# Mutational analysis of a nanobody against a Bacillaceae SLAP domain-containing protein

Target, SLAP domain-containing protein (possibly a single domain): MQQLQFEASWQKSLSAKDRDLIETIFNETRYSGDFPVVFSSIREAINYKKDLLITVLVHNFSSSPLTFENIRLVYLNGQDVLADYTFTLPALIIPPYTSMPWTLIFPEGSYTAATSPLKGRLEIHD

Starting nanobody (VHH): QVQLQESGGGLVQAGGSLRLSCAASGSISSYKIVGWYRQAPGKQREFVAISVKSRIFYAGSVKGRFTISRDNAKNTVYLQMNSLEPEDTAVYYCNVRVDRKDYWGQGTQVTVSA

Co-folded model of the target and the binder:
Amino acid sequence: MQQLQFEASWQKSLSAKDRDLIETIFNETRYSGDFPVVFSSIREAINYKKDLLITVLVHNFSSSPLTFENIRLVYLNGQDVLADYTFTLPALIIPPYTSMPWTLIFPEGSYTAATSPLKGRLEIHD
Amino acid sequence: QVQLQESGGGLVQAGGSLRLSCAASGSISSYKIVGWYRQAPGKQREFVAISVKSRIFYAGSVKGRFTISRDNAKNTVYLQMNSLEPEDTAVYYCNVRVDRKDYWGQGTQVTVSA
């Protein structure tokens, strides 16, 4: 059974409202399809440094822990590549059959400035 | 080639405790990813406890009741199971993951009676 867990820093800072939102998205998206790793959108923002912040629920539907070392992530709208960046995230370790929220930071220059009420989708490429 | 052998399973009443052991053919201090999984009849195998480098994770259903540990001198991984419930009844498997390949033991049966 897929479980929702929070990395330690998220546990410390997570508001009740955000916890309810994440739980709702988890309950809607916790069933695996064809892929062992899936990203479900939660929030998109641009911070004061002009970084693109993509907050997702990261689903590990596999029997092995998921880690992020030198992993290319591409943020897409349809066929359009909005962002493309390679991540090493030592703090993010996702147990088997577990979903965790995370905010991915695409620095200025790694994404196309686009107006977006549209939710893109995040994919592992390579 | 990693070989794993579980022991310590058995029949226990609800509320009781068991300690499972997993003997490894290689040095357990060299394995970065070790874990315990379980499979009840007619269900998929699920993780119970996993150690990834220095971080330990538990399934929500066992958190606070089960503890994974290692004893490098005995080359053994343990699962201490306290406050056992009938729903913990399953075959318990030791796992090691090396170079993206999983190695499993044969399993040890744990049965918790009401």

The site consists mainly of target loop residues Ser63 to Pro65 and Pro90 to Pro96, together with strand residues Gln3, Gln5 and Met100. The nanobody meets it with all three CDRs and part of its framework. All structures and binding effects here come from computation, not experiment.

Each mutant is compared with the template, the best design up to that point. Mutations are always in the binder, and numbering is sequential along each chain rather than by an antibody scheme.

## CDR2 and CDR3 against the target loops and strands

Val52Gly/Phe57His changes two CDR2 residues: Val52 rests on target Pro65 and Ile93, and Phe57 on target Ile93, Pro95 and Met100. With this pair, predicted association deteriorates. The mutant cannot be placed reliably. Lost nonpolar contact may contribute, but neither mutation can be singled out.

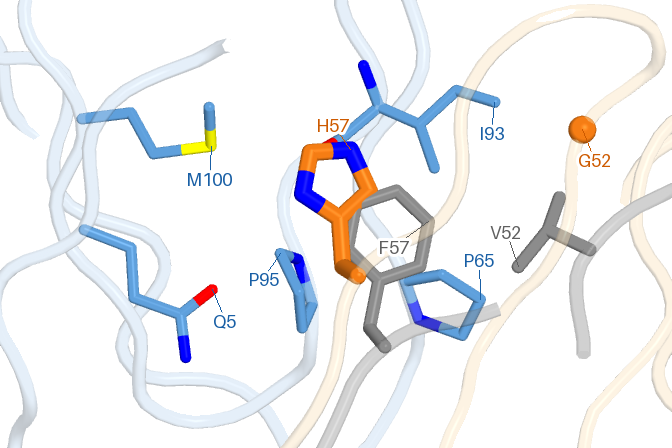
Val52Gly/Phe57His, with old side chains in gray, new ones in orange, and target Pro65, Ile93, Pro95 and Met100 in blue. Dashes in these pictures mark polar contacts in a single prediction; the text goes by what most predictions agree on, which may be fewer bonds.

Tyr58Phe/Ala59Thr alters Tyr58, whose backbone hydrogen-bonds to target Gln5, and Ala59, which grazes target Gln3. The change is predicted to help, and the mutant becomes the template. Phe58 keeps the backbone bond, while Thr59 adds a hydrogen bond to target Gln3, a plausible source of the pair's gain.

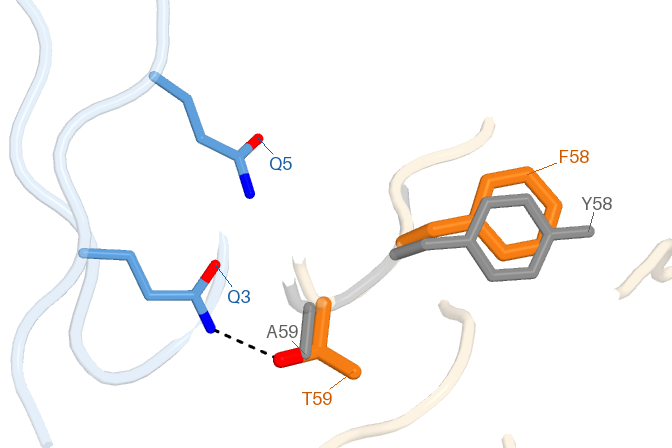
Tyr58Phe/Ala59Thr beside target Gln3 and Gln5.

In Arg55Lys/Arg97Tyr, the first arginine bonds to the target Ala91 backbone and lies against target Ile93; the second, in CDR3, touches and hydrogen-bonds to target Ser64. The computed advantage goes to the template by a wide margin. No dependable pose emerges to explain the loss.

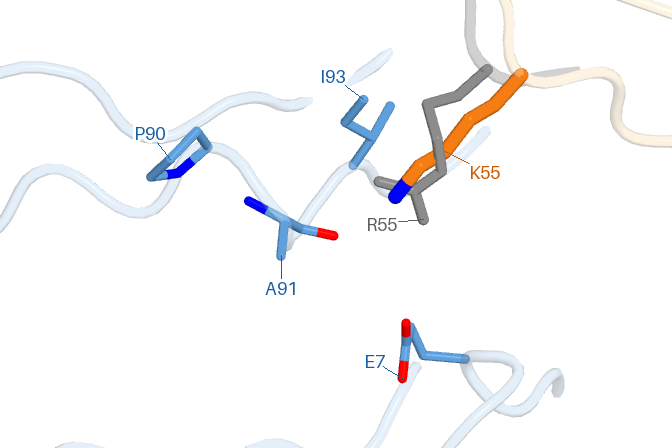
Arg55Lys near target Glu7, Pro90, Ala91 and Ile93.

Phe57Tyr/Arg97Tyr adds a hydroxyl to the ring covering target Ile93, Pro95 and Met100, and again replaces the arginine at target Ser64. Its modelled effect is to reduce binding greatly. The geometry is uncertain, leaving the cause open.

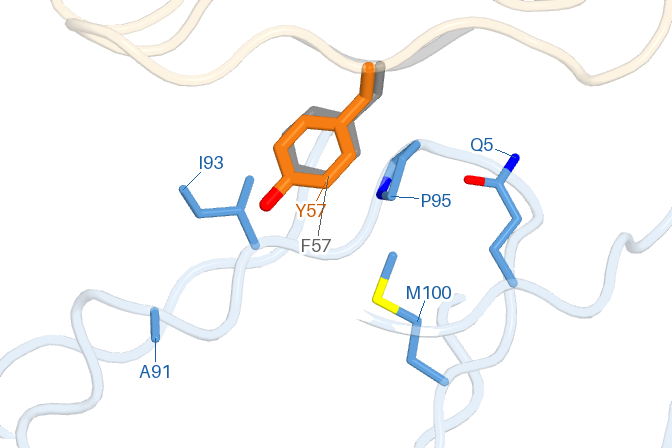
Phe57Tyr among target Ala91, Ile93, Pro95 and Met100.

Tyr31Phe/Lys53Asp/Phe57Tyr combines the same ring change with mutations at CDR1 Tyr31, which has no stable contact, and CDR2 Lys53, which forms a salt bridge with target Glu69. It is predicted to be strongly affinity-reducing. Charge reversal would forfeit that bridge, but without a trustworthy structure this explanation is tentative.

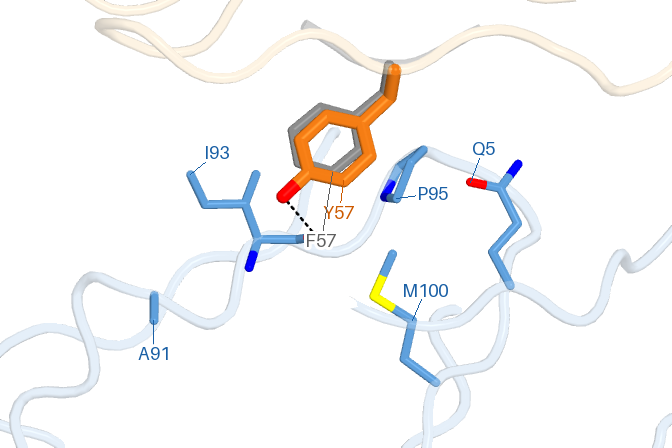
Phe57Tyr with target Gln5, Ala91, Ile93, Pro95 and Met100.

Val52Gly/Arg97Tyr removes the valine lying on target Pro65 and Ile93 and the arginine bonded to target Ser64. Modelled association improves, and both mutations are kept. Binder Tyr97 lies against target Ser64 and Pro65, while Gly52 only brushes target Ile93.

Elsewhere, binder Lys32 gains a salt bridge to target Glu69, and binder Ile33 and Ile50 reach target Ile93 and Pro95, respectively. Binder Tyr37 loses its bond to the target Ser63 backbone, and binder Arg55 leaves target Ile93. Both mutations appeared earlier in losing pairs, so they may cooperate, with glycine letting the interface settle around the new ring.

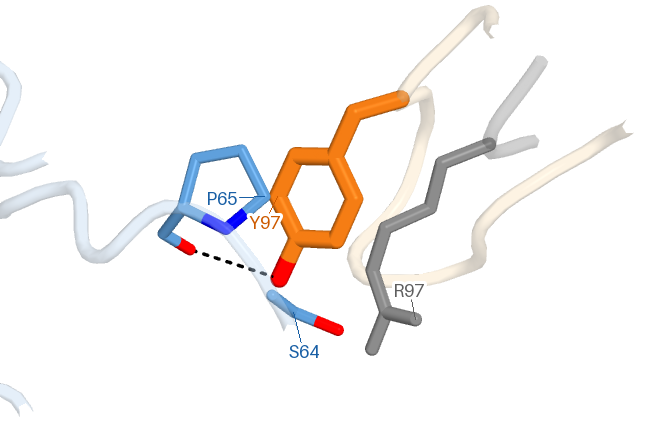
Arg97Tyr beside target Ser64 and Pro65.

## CDR2 between target Gln3 and the Ile93 patch

Phe57Leu/Thr59Asp/Asp102Glu changes the ring on target Ile93, Pro95 and Met100, the threonine bonded to target Gln3, and the CDR3 aspartate bonded to target Ser64. The combination is predicted to hurt badly. No reliable pose results, and disturbing three contact points together obscures which matters most.

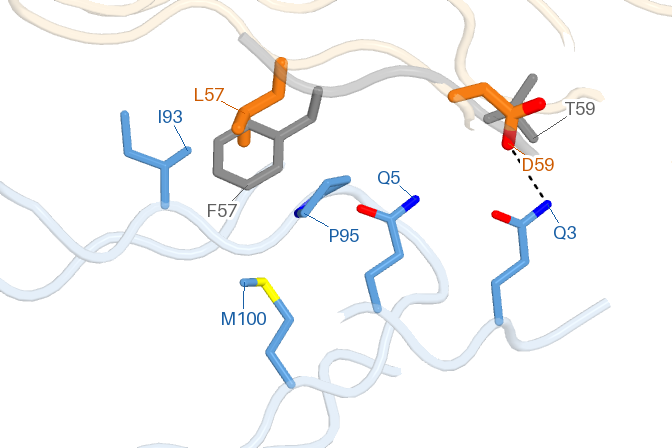
Phe57Leu and Thr59Asp near target Gln3, Gln5, Ile93, Pro95 and Met100.

Phe57Tyr alone modifies the ring on that same nonpolar patch. The computed advantage goes to the mutant, which becomes the template. Tyr57 preserves the packing and adds hydrogen bonds to the backbone of target Ala91 and Ile93. Its hydroxyl probably satisfies exposed main-chain groups at the patch's edge. The earlier losses with this mutation involved other partners and another template.

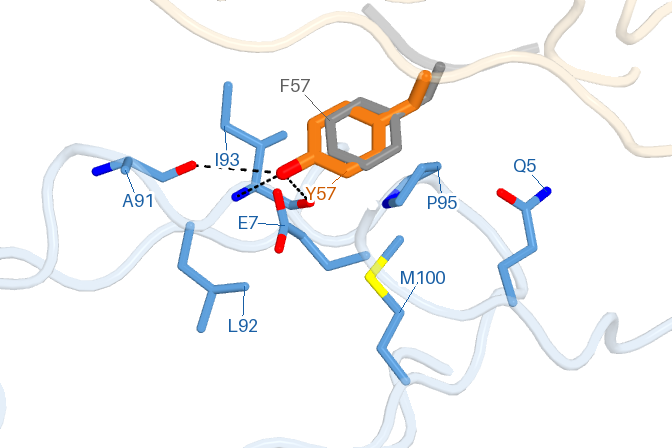
Phe57Tyr with target Glu7, Ala91, Leu92, Ile93, Pro95 and Met100.

Thr59Gln lengthens the side chain that hydrogen-bonds to target Gln3. Its predicted effect is a large reduction in binding. Gln59 makes only glancing contact with target Gln3 and Gln5, suggesting that a polar group here must also have the appropriate reach.

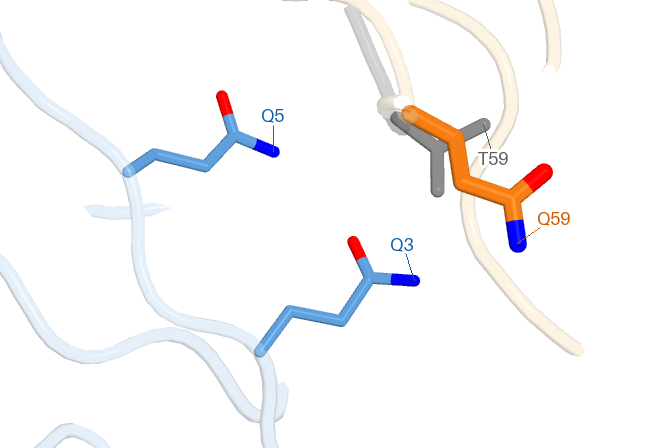
Thr59Gln beside target Gln3 and Gln5.

Tyr57Arg replaces the ring that covers the target Ile93 patch and bonds to its backbone. The change is computed to be sharply affinity-reducing. The binder adopts a different pose, with Arg57 forming a salt bridge to target Glu28. A flexible, charged side chain probably suits the original nonpolar surface poorly.

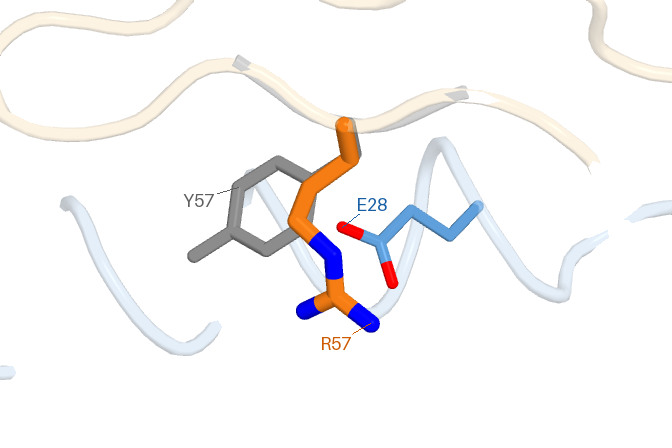
Tyr57Arg near target Glu28, with the earlier binder overlaid on the mutant's pose.

## CDR residues around target Glu7 and Pro65

Ile28Val/Lys53Asp/Arg55Lys changes CDR1 Ile28 and CDR2 Lys53, neither in stable contact in this template, and Arg55, which now touches target Ala91 and forms a salt bridge with target Glu7. Predicted association improves, and all three are carried forward. Lys55 keeps the bridge but not the alanine contact, while Val28 and Asp53 find no steady partner. These contacts do not explain the gain.

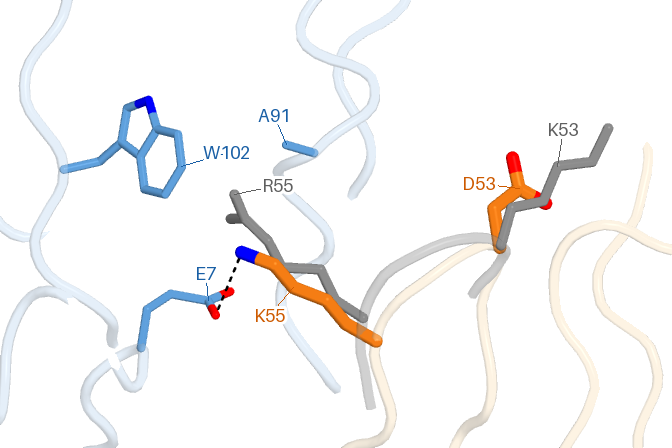
Arg55Lys and Lys53Asp with target Glu7, Ala91 and Trp102.

Ile33Leu/Tyr97Asn alters CDR1 Ile33, which sits on target Pro65 and Ile93, and the CDR3 ring against target Ser64 and Pro65. The change is expected to hurt binding. Leu33 retains both partners, but Asn97 scarcely reaches target Pro65, so lost ring packing is the likelier cause.

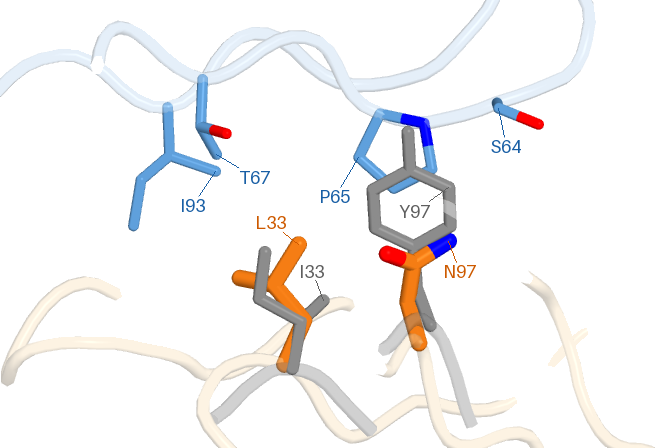
Ile33Leu/Tyr97Asn near target Ser64, Pro65, Thr67 and Ile93.

Tyr57His/Thr59Ala removes two hydroxyls. Tyr57 covers its usual patch and here bonds to target Glu7 and the target Ile93 backbone, while Thr59 bonds to target Gln3. The template holds a large predicted advantage. The mutant's placement is unresolved, but a smaller ring and a lost hydrogen bond could both contribute.

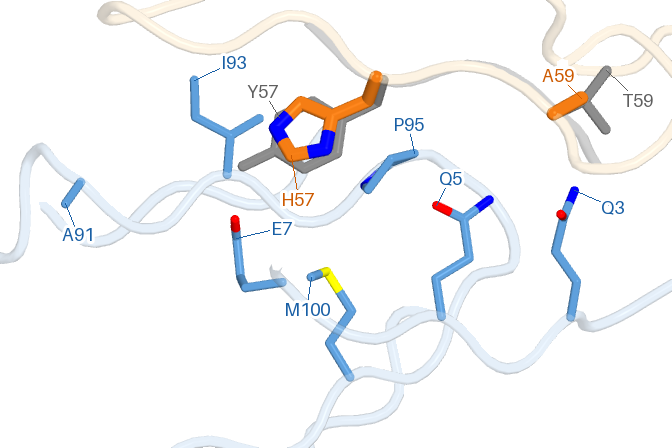
Tyr57His/Thr59Ala overlaid on the template's pose, with target Gln3, Glu7, Ile93, Pro95 and Met100.

Lys55Phe/Tyr57Ser replaces the lysine paired with target Glu7 and the ring over target Ile93, Pro95 and Met100. The computed effect is much weaker binding. No credible pose is found, plausibly because phenylalanine cannot form the salt bridge and serine cannot span the patch.

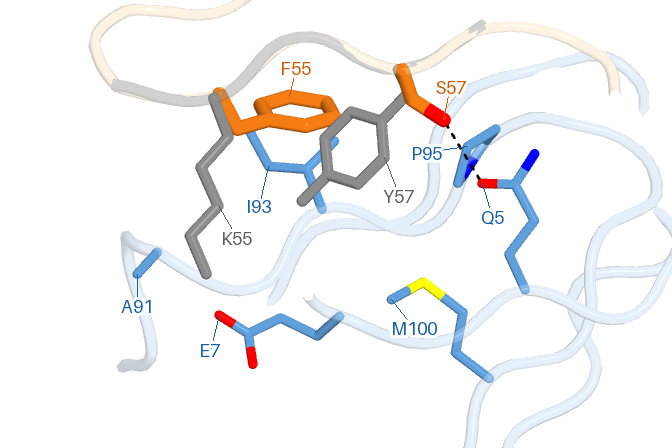
Lys55Phe/Tyr57Ser among target Glu7, Ala91, Ile93, Pro95 and Met100.

Ile33Trp/Lys55His enlarges the residue on target Pro65 and Ile93 and exchanges the lysine at target Glu7. It is predicted to lower affinity markedly. The structure is uncertain, although tryptophan may crowd the interface, and a mostly neutral histidine would pair weakly with glutamate.

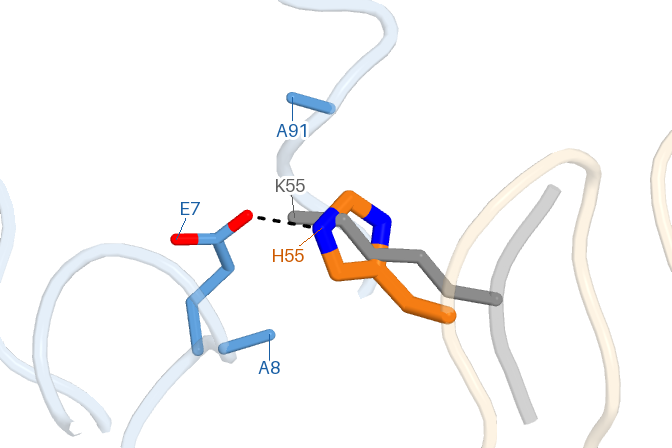
Lys55His beside target Glu7, Ala8 and Ala91.

## CDR2 and its neighbors across the site

Ser54Gly/Phe58Tyr changes a CDR2 serine without stable contacts and restores the original residue at position 58, whose backbone bonds to target Gln5. Modelled association improves, making this mutant the template. Tyr58 keeps that bond and Gly54 has no steady partner, but binder Asp53 now rests on target Pro90. Glycine may let the loop bend closer, though its effect is not isolated.

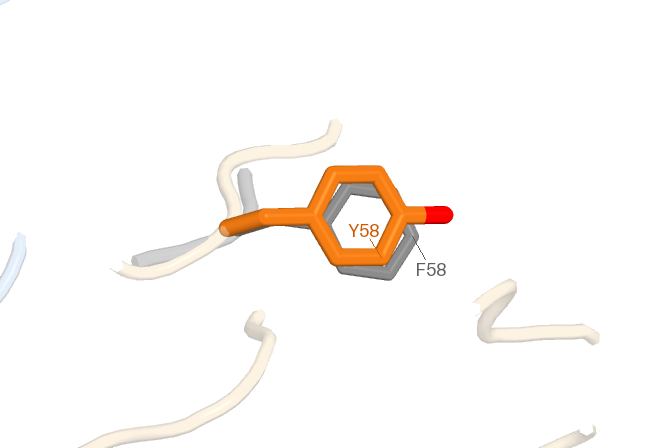
Phe58Tyr, with no target residue near enough to be drawn.

Ile50Phe/Asp53Asn alters CDR2 residues touching target Pro95 and Pro90, respectively. The change is predicted to hurt. Phe50 contacts target Pro65, Ile93, Pro95 and Pro96, and Asn53 bonds to the target Pro90 backbone and touches target Ile93. Binder Lys32 regains a salt bridge with target Glu69, but binder Tyr97 leaves target Ser64. The added contacts do not account for the loss; the larger ring may displace neighboring packing.

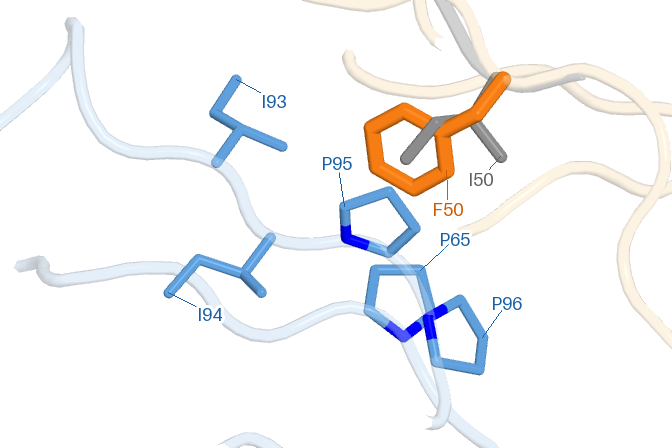
Ile50Phe among target Pro65, Ile93, Ile94, Pro95 and Pro96.

Lys55Glu/Thr59Asn changes the lysine that touches target Ala91 and pairs with target Glu7, along with the threonine bonded to target Gln3. The computed comparison favors the template. Asn59 keeps the hydrogen bond, but Glu55 puts a negative charge beside target Glu7, and binder Asp53 loses target Pro90. Repulsion in place of a salt bridge is the likely cost.

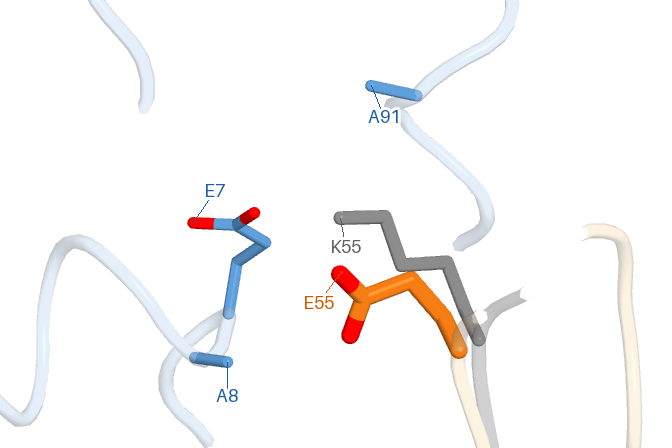
Lys55Glu beside target Glu7, Ala8 and Ala91.

Ile33Asn/Asp53Glu/Tyr97Asn changes the isoleucine on target Pro65 and Ile93, the aspartate on target Pro90, and the ring on target Ser64 and Pro65. Its expected effect is to reduce binding greatly. In an altered pose, Asn33 bonds to the target Ser63 backbone, Glu53 has no stable partner, and binder Asn97 meets the target's own Tyr97. Losing nonpolar cover on target Pro65 probably destabilizes the original arrangement.

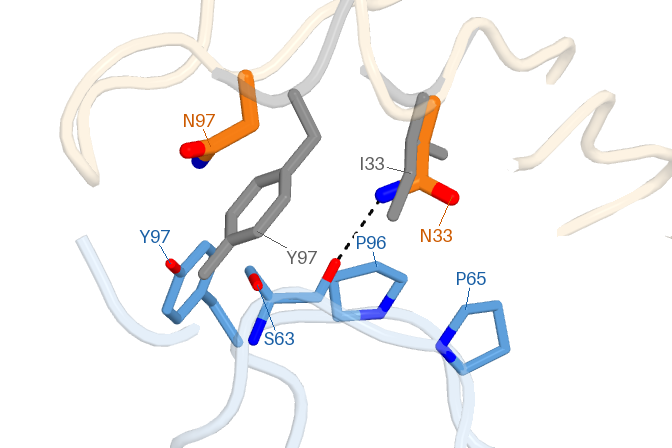
Ile33Asn and Tyr97Asn near target Ser63, Pro65, Pro96 and Tyr97, with the earlier binder overlaid on the mutant's pose.

## The complete interface

The best design is the template established by Ser54Gly/Phe58Tyr, and it is predicted to bind far better than the starting nanobody, with a confidently modelled interface. Its net mutations are Ile28Val/Val52Gly/Lys53Asp/Ser54Gly/Arg55Lys/Phe57Tyr/Ala59Thr/Arg97Tyr.

Final sequence: QVQLQESGGGLVQAGGSLRLSCAASGSVSSYKIVGWYRQAPGKQREFVAISGDGKIYYTGSVKGRFTISRDNAKNTVYLQMNSLEPEDTAVYYCNVYVDRKDYWGQGTQVTVSA

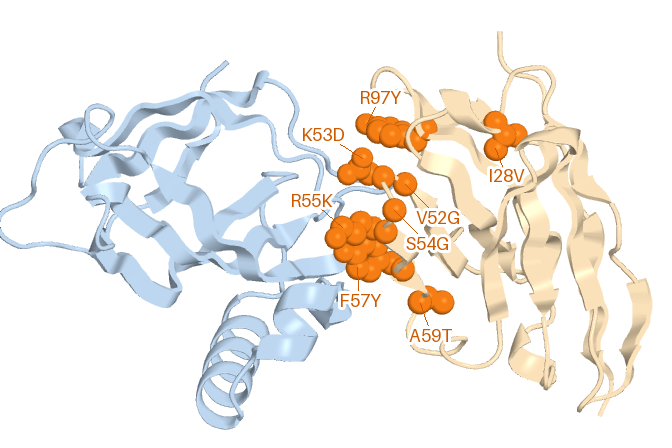
The final complex, with the target in pale blue, the binder in pale orange, and side chains that differ from the start as orange spheres.

The predictions favor nonpolar cover over the target's proline-rich loops. Binder Ile33 and Tyr97 share target Pro65, while binder Tyr37, Phe47 and Ile50 together cover target Pro95 and Pro96. Binder position 57 prefers tyrosine, over target Pro95 and Met100. This is the only gain isolated by a single mutation, although the hydrogen bonds that accompany it do not persist in the final model.

Around this core, the predictions favor a positive residue at binder position 55 for target Glu7 and a short hydrogen-bonding one, threonine, at 59 for target Gln3. The binder backbone at 58 and 60 bonds to target Gln5 and Gln3, and binder Asp102 to target Ser64. Glycines at binder positions 52 and 54 accompany gains, perhaps by letting CDR2 settle.

Disfavored binder designs carry arginine or smaller side chains at 57, glutamine at 59, a neutral or negative residue at 55, extra bulk at 33 or 50, or asparagine at 33 or 97. Most of this evidence comes from combined mutations, and several retained mutations first appear in losing mutants, so each preference depends on the surrounding interface.